The starting design was a nanobody with no reliably predicted seat on its target, an RNA polymerase sigma factor 70 region 4 type 2 domain-containing protein from Bacillota. All structures here were computed, and all outcomes came from assessing their interfaces, with nothing measured.

Target sequence: MIKMNEKKLNMFAKQEEYAALRNFIKIVESSGEGGMAASVKRAIDRELTRRQRQMVYMYYLEQMRMQDIADELGLSISSVSRTIKRGRRRLKSCLRYGGKALMDAMED

Starting nanobody: QVQLQESGGGLVQPGGSLRLSCAASGFMFEFNAMYWVRQAPEKGLEWVSVIKYDEDDKYYADSVKGRFTVSRDNAKNTLYLQMNSLKPEDAAQYYCAKNFYSGGGQVTLVRGQGTQVTVSS

Co-folded model of the target and the binder:
Amino acid sequence: MIKMNEKKLNMFAKQEEYAALRNFIKIVESSGEGGMAASVKRAIDRELTRRQRQMVYMYYLEQMRMQDIADELGLSISSVSRTIKRGRRRLKSCLRYGGKALMDAMED
Amino acid sequence: QVQLQESGGGLVQPGGSLRLSCAASGFMFEFNAMYWVRQAPEKGLEWVSVIKYDEDDKYYADSVKGRFTVSRDNAKNTLYLQMNSLKPEDAAQYYCAKNFYSGGGQVTLVRGQGTQVTVSS
């Protein structure tokens, strides 16, 4: 059994969450029209605002730092951080309750 | 994979017009600022124009202001450059481009193969 302090465990959890959300977004965005992926994409579009989708895309798919996003959009870092936090929460809900079946179905 | 394909270049006389197109795929086009850059023989890349996330957020190099118009069609994933009143000094290979972020704060420019614009009397 490997013991890890709380700081290292929190760091691993954040890395795993980032990777999972990035992979989820990649699968949803690489899918064509129709099927389960299209239904999940429509649910994301309904649950996230356009600004939340934009910043979540910049942060997870384009891998921009929050400072880069703030500079690009002419916003404060605190505004970017809050918007990403809200978008992340809603994206995690989509993954947990709607997108898990999609991810399982694309298992191979 | 990001794919950018420019077209619409050609030979034109001074004062003439050309419209360049750039077909984009492999990324969320509507969430990316898109650039036009150009390169003349034995010169470095020169920034020409940028259009950010909507039609009202566009900027031009001083050398092309008033003559070039950038636009985008997000439904077609296509970037355009309307070039009017062309001058010999506008002759160059024209590229559409976007920023690529490595996640470590580095930013590089991803561009297509380009399209040649030649202006001759």

Residues are numbered sequentially along each chain, not by an antibody scheme. Each trial altered the baseline, the best design up to that point.

Trial 1 combined M28->L in CDR1, K58->I in CDR2 and T108->F in CDR3, and predicted binding hardly changed. All three new side chains were hydrophobic, but the nanobody still found no definite position, so the start remained the baseline.

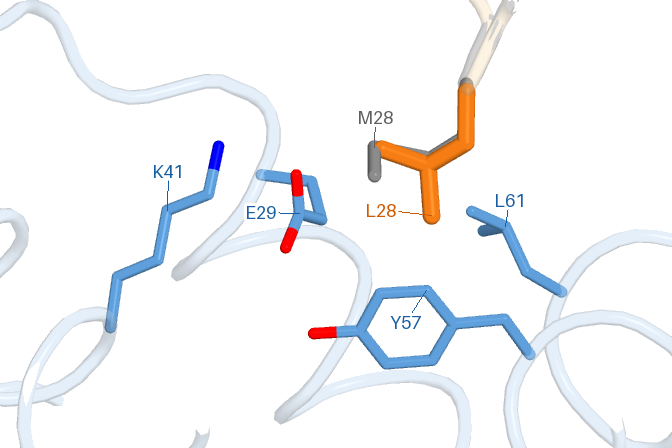
M28->L is shown with the old side chain in gray, the new one in orange, and target E29, K41, Y57 and L61 in blue. Here and below, any dashes link polar atoms that lie close in one sampled model; the discussion ignores those that don't recur across predictions.

Trial 2 paired M28->I with A33->V, leaving predicted binding about level. This variant did settle into place, with its branched, nonpolar I28 against target E29, Y57 and L61 and its V33 grazing target E72. A defined position alone was not an improvement, and neither replacement was kept.

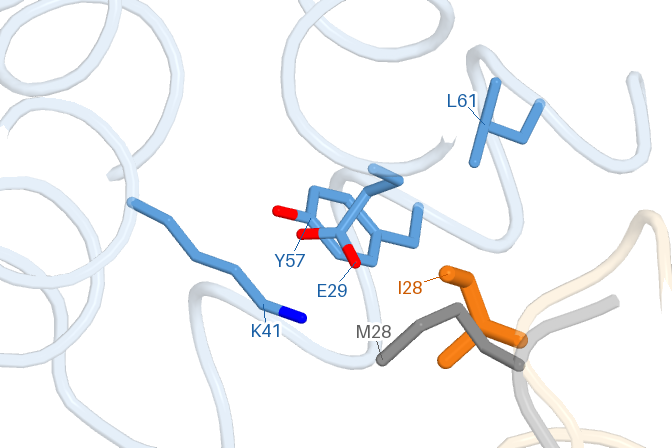
M28->I appears with target E29, K41, Y57 and L61.

In trial 3, F27->T, E30->R and Y53->R were predicted to weaken binding. They removed two aromatic rings and made the loops more positive, but neither version had dependable contacts to explain the result.

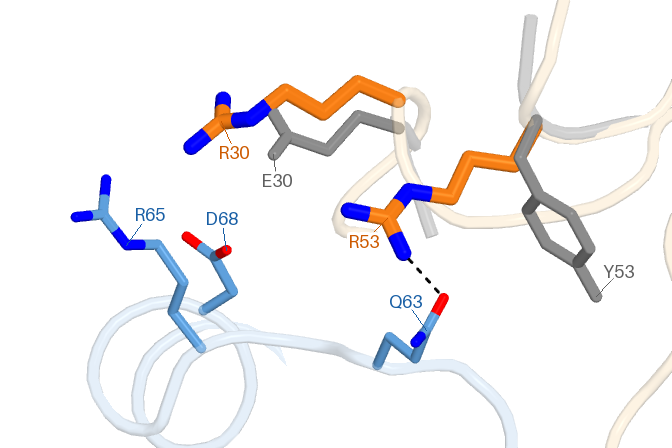
Y53->R and E30->R are shown near target Q63, R65 and D68, with the old binder overlaid on the new pose.

Trial 4, M28->T with F31->E, gave a predicted loss. Two hydrophobic CDR1 side chains became polar or charged, perhaps removing surface suited to burial, though the placement stayed uncertain.

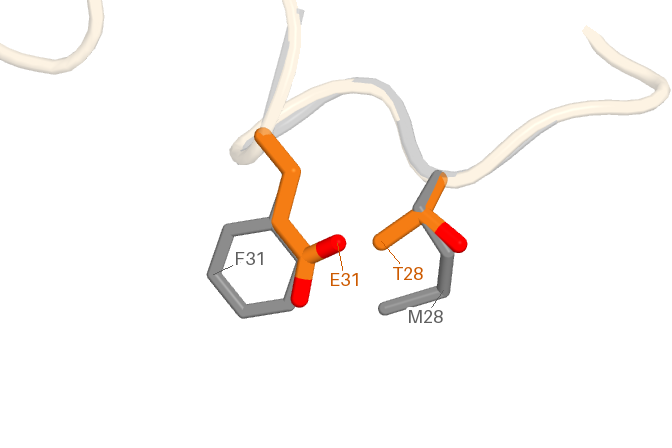
F31->E and M28->T are shown with the old binder overlaid on the new pose and no target residue near enough to draw.

Trial 5 introduced E30->D and Y53->L, which were predicted to weaken binding. Aspartate kept the negative charge on a shorter arm, and leucine offered hydrophobic bulk without a ring. With no settled orientation, neither could be singled out.

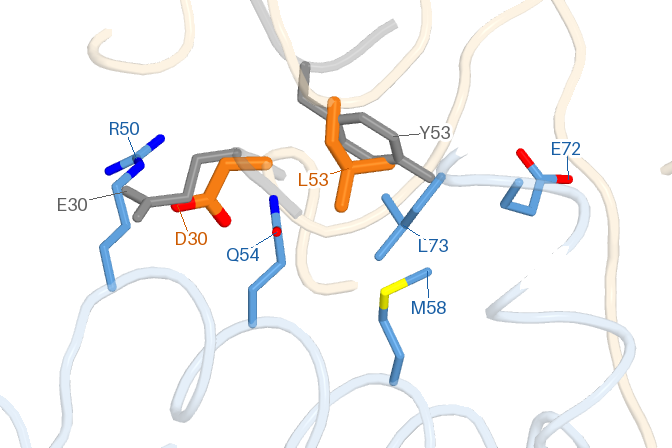
Y53->L and E30->D appear with target R50, Q54, M58, E72 and L73.

For Y53->H and Y101->R in trial 6, the result was a predicted loss. Tyrosines in CDR2 and CDR3 gave way to more polar residues, and no trustworthy interface emerged to show why that mattered.

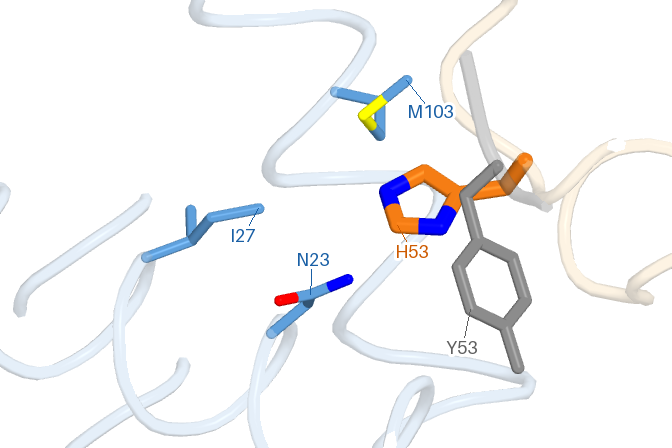
Y53->H is shown near target N23, I27 and M103, with the old binder superimposed on the new pose.

Trial 7 made M28->K and E30->Y, and binding was predicted to weaken. Both shifted CDR1 toward positive charge, but the docking was too uncertain to establish a cause.

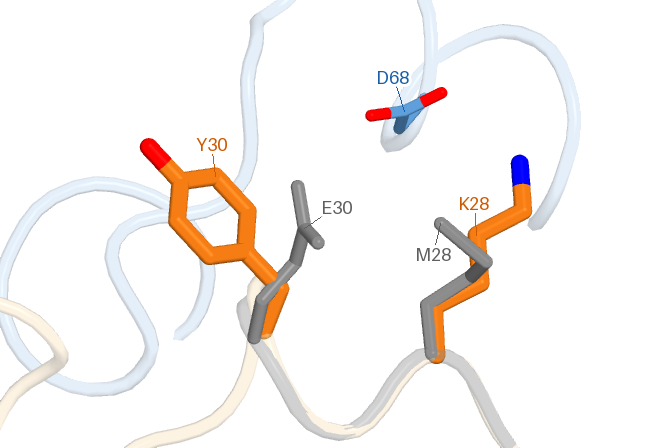
M28->K and E30->Y are shown near target D68, with the old binder superimposed on the new pose.

In trial 8, F31->M and K52->F brought a predicted loss. CDR1 traded a ring for a flexible chain and CDR2 a charge for a ring, again without reliable contacts to interpret. The starting design was still the baseline.

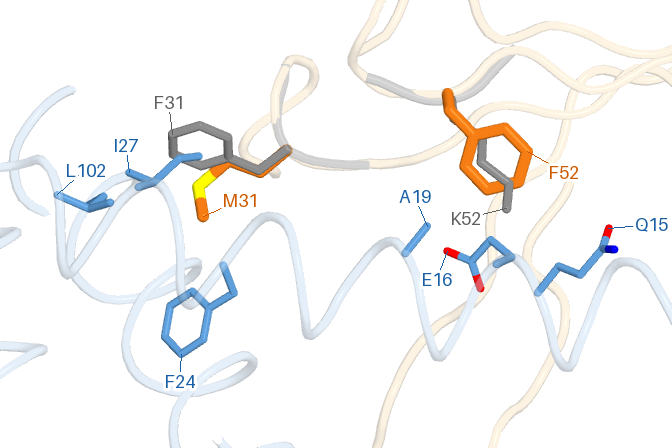
F31->M and K52->F appear with target Q15, E16, A19, F24, I27 and L102, with the old binder overlaid on the new pose.

In trial 9, M28->V and S102->D brought a large predicted gain. The nanobody now sat on a mostly helical patch, its V28 resting against target E29 and Y57 and its D102 just reaching target Q63. Binder F31 lay against target R53, Q54 and Y57, while binder E30 formed a salt bridge with target R53.

Valine, like the isoleucine of trial 2, branches close to the backbone, so a compact, stiff side chain may have suited the target's Y57 ring better than flexible methionine. Neither replacement was tested alone, however, and both entered the new baseline.

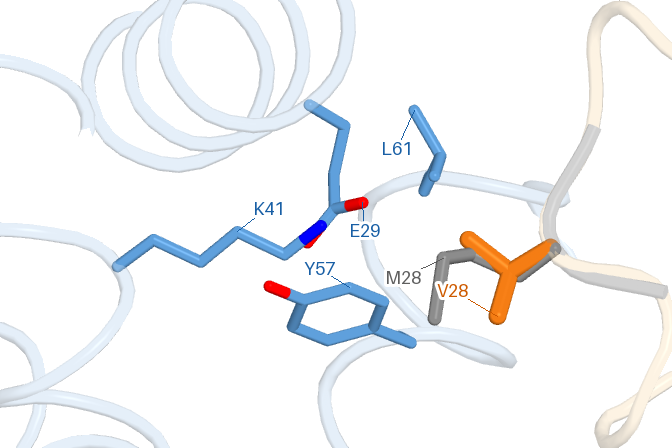
M28->V appears with target E29, K41, Y57 and L61.

Trial 10 combined V28->I, N32->T and Y101->W, with little predicted change. The larger I28 kept valine's contacts and added target L61, while binder F31 gained target R50. In exchange, the hydrogen bond from binder N32 to target E62 dwindled to a faint touch with threonine, and binder E30 lost its salt bridge. Tryptophan covered target M64 and D68 as tyrosine had. The gains and losses may have cancelled, and the baseline stood.

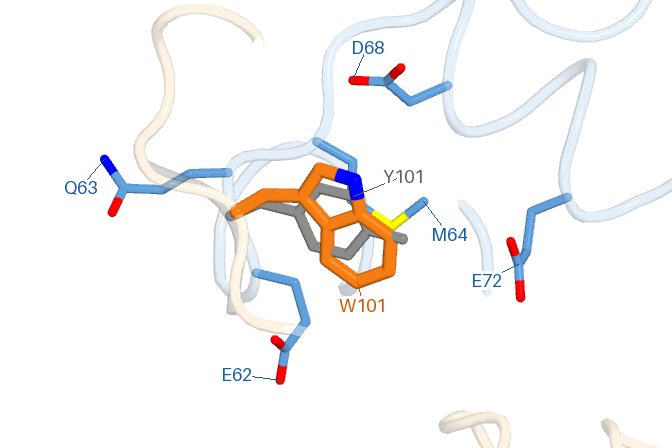
Y101->W appears with target E62, Q63, M64, D68 and E72.

Trial 11, F31->S with A33->R, was predicted to weaken binding sharply, and the nanobody lost its defined position. Serine was probably too small to replace the ring lying across target R53, Q54 and Y57. Binder A33 had only skimmed target E72, and although arginine could pair with that acid, its bulk might also have crowded the interface. Both replacements were dropped.

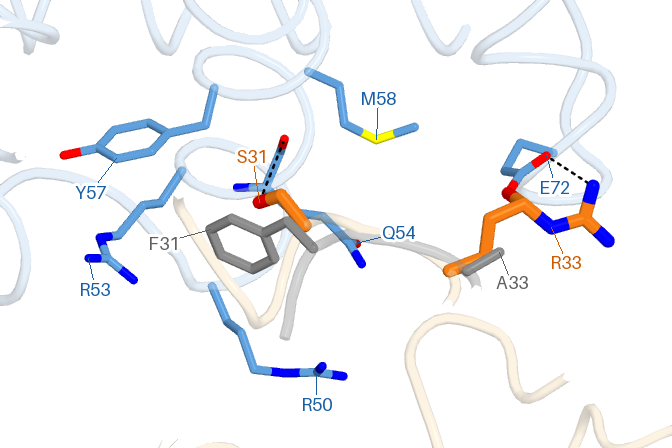
F31->S and A33->R appear with target R50, R53, Q54, Y57, M58 and E72.

Trial 12 introduced N32->T, Y53->F and N99->K, which were predicted to strengthen binding. Without the hydroxyl, binder F53 gave up a hydrogen bond to target E72 but stayed nestled against M58, E72 and L73, whose methionine and leucine suit a nonpolar ring. Binder K99 formed a salt bridge with target E72, which asparagine had scarcely reached, possibly giving the acid a better partner.

Binder T32 lost hold of target E62, and binder E30 lost its salt bridge. Meanwhile, binder V28 gained a backbone hydrogen bond to target Y57, and binder F31 reached target R50. All three replacements were carried forward, their separate contributions unknown.

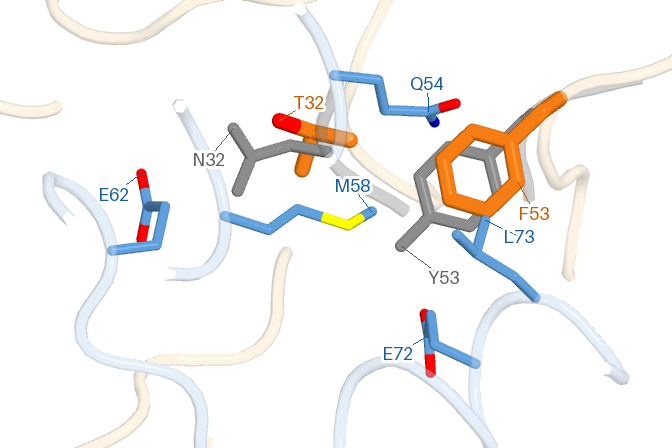
Y53->F and N32->T appear with target Q54, M58, E62, E72 and L73.

Trial 13 paired V28->L with F53->Y, for a predicted loss. Leucine kept the contacts with target Y57 and also reached the target's own V28, while tyrosine restored the hydrogen bond to target E72. These added contacts did not explain the loss, a reminder that more contacts need not mean a better design. The baseline was retained.

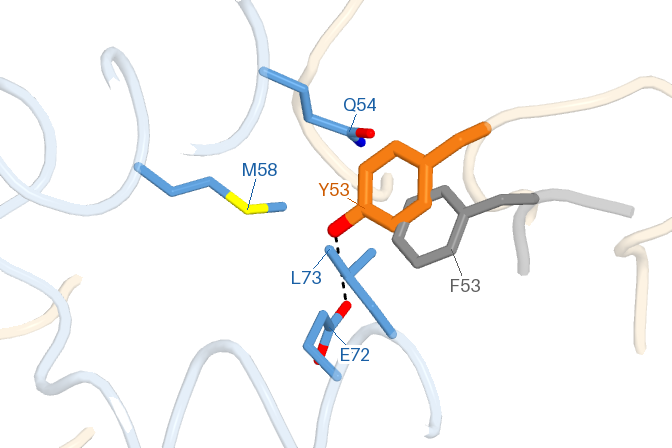
F53->Y appears with target Q54, M58, E72 and L73.

With V28->I and G104->N in trial 14, predicted binding was essentially unchanged. Isoleucine matched valine's packing and backbone hydrogen bond at target Y57, and asparagine, like glycine, only brushed target R65. Both swaps seemed tolerated, but neither was adopted.

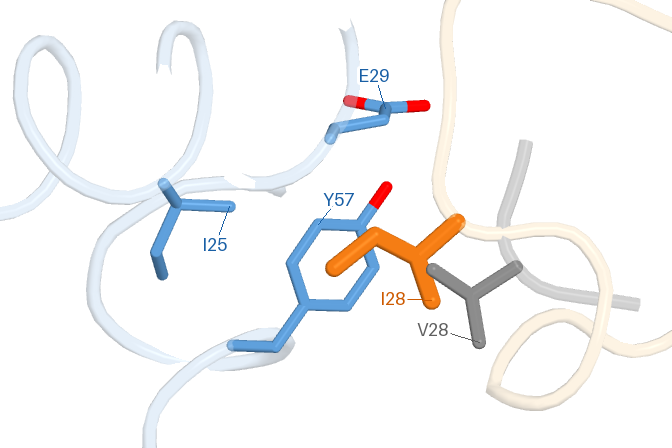
V28->I appears with target I25, E29 and Y57.

Trial 15 made F27->M, Y35->H and F100->R, and binding was predicted to strengthen. Binder F27 had lightly touched target Y57 and E62, whereas methionine grazed only E62. Histidine lost tyrosine's marginal contact with target E72, and neither residue at binder position 100 engaged the target consistently. The binder's V28 backbone hydrogen bond and K99 salt bridge also disappeared, so the contacts left the gain unexplained. All three replacements joined the baseline.

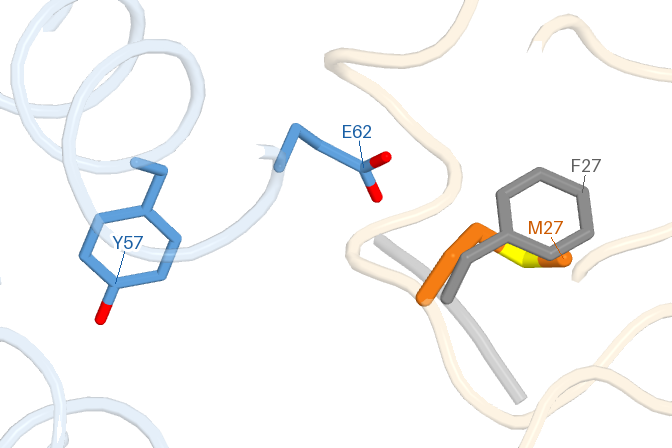
F27->M appears with target Y57 and E62.

Trial 16 combined F31->H, K52->H and G105->L, producing a large predicted loss, and the nanobody could no longer be placed reliably. Binder F31 had spanned target R50, R53, Q54 and Y57, whereas binder K52 and G105 only skirted target E72 and R65, respectively. The smaller, more polar ring at 31 was thus a plausible cause, although replacing glycine could also have distorted CDR3. None of these replacements was kept.

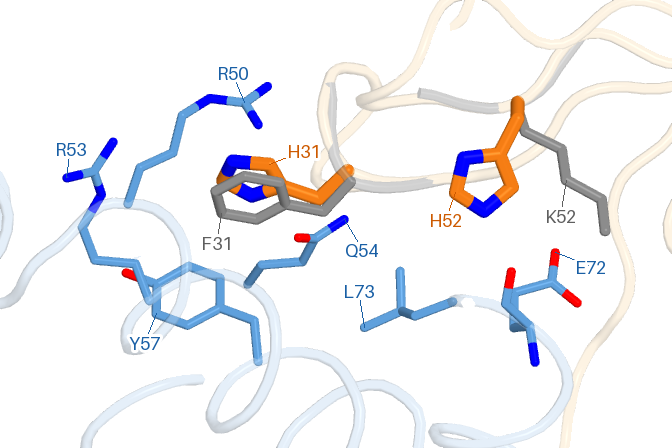
F31->H and K52->H appear with target R50, R53, Q54, Y57, E72 and L73, with the variant overlaid on the baseline's pose.

The best design came from trial 15 and carried F27->M, M28->V, N32->T, Y35->H, Y53->F, N99->K, F100->R and S102->D. It represented a large predicted gain over the start, with an interface modelled at moderate confidence.

Final nanobody: QVQLQESGGGLVQPGGSLRLSCAASGMVFEFTAMHWVRQAPEKGLEWVSVIKFDEDDKYYADSVKGRFTVSRDNAKNTLYLQMNSLKPEDAAQYYCAKKRYDGGGQVTLVRGQGTQVTVSS

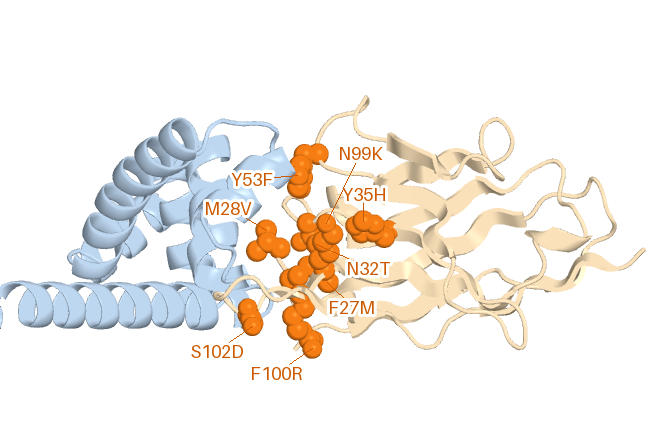
The whole final complex is shown with the target in pale blue, the binder in pale orange, and side chains that differ from the start as orange spheres.

Against this target, the predictions favored nonpolar packing supported by complementary charges. On the binder, that meant valine or isoleucine at 28 against target Y57, phenylalanine at 31 across target R50, R53, Q54 and Y57, phenylalanine at 53 against target M58, E72 and L73, and an aromatic ring at 101 over target M64 and D68. In the final model, binder E30 and K98 formed salt bridges with target R53 and E62, respectively, and binder G103 shared a backbone-to-backbone hydrogen bond with target Q63.

The predictions disfavored every variant that replaced binder F31, put a polar or charged residue at 28, replaced E30, or put arginine, leucine or histidine at 53. Each of these came with other replacements, so they are tentative things to avoid, with the strongest warning attached to losing the phenylalanine at 31.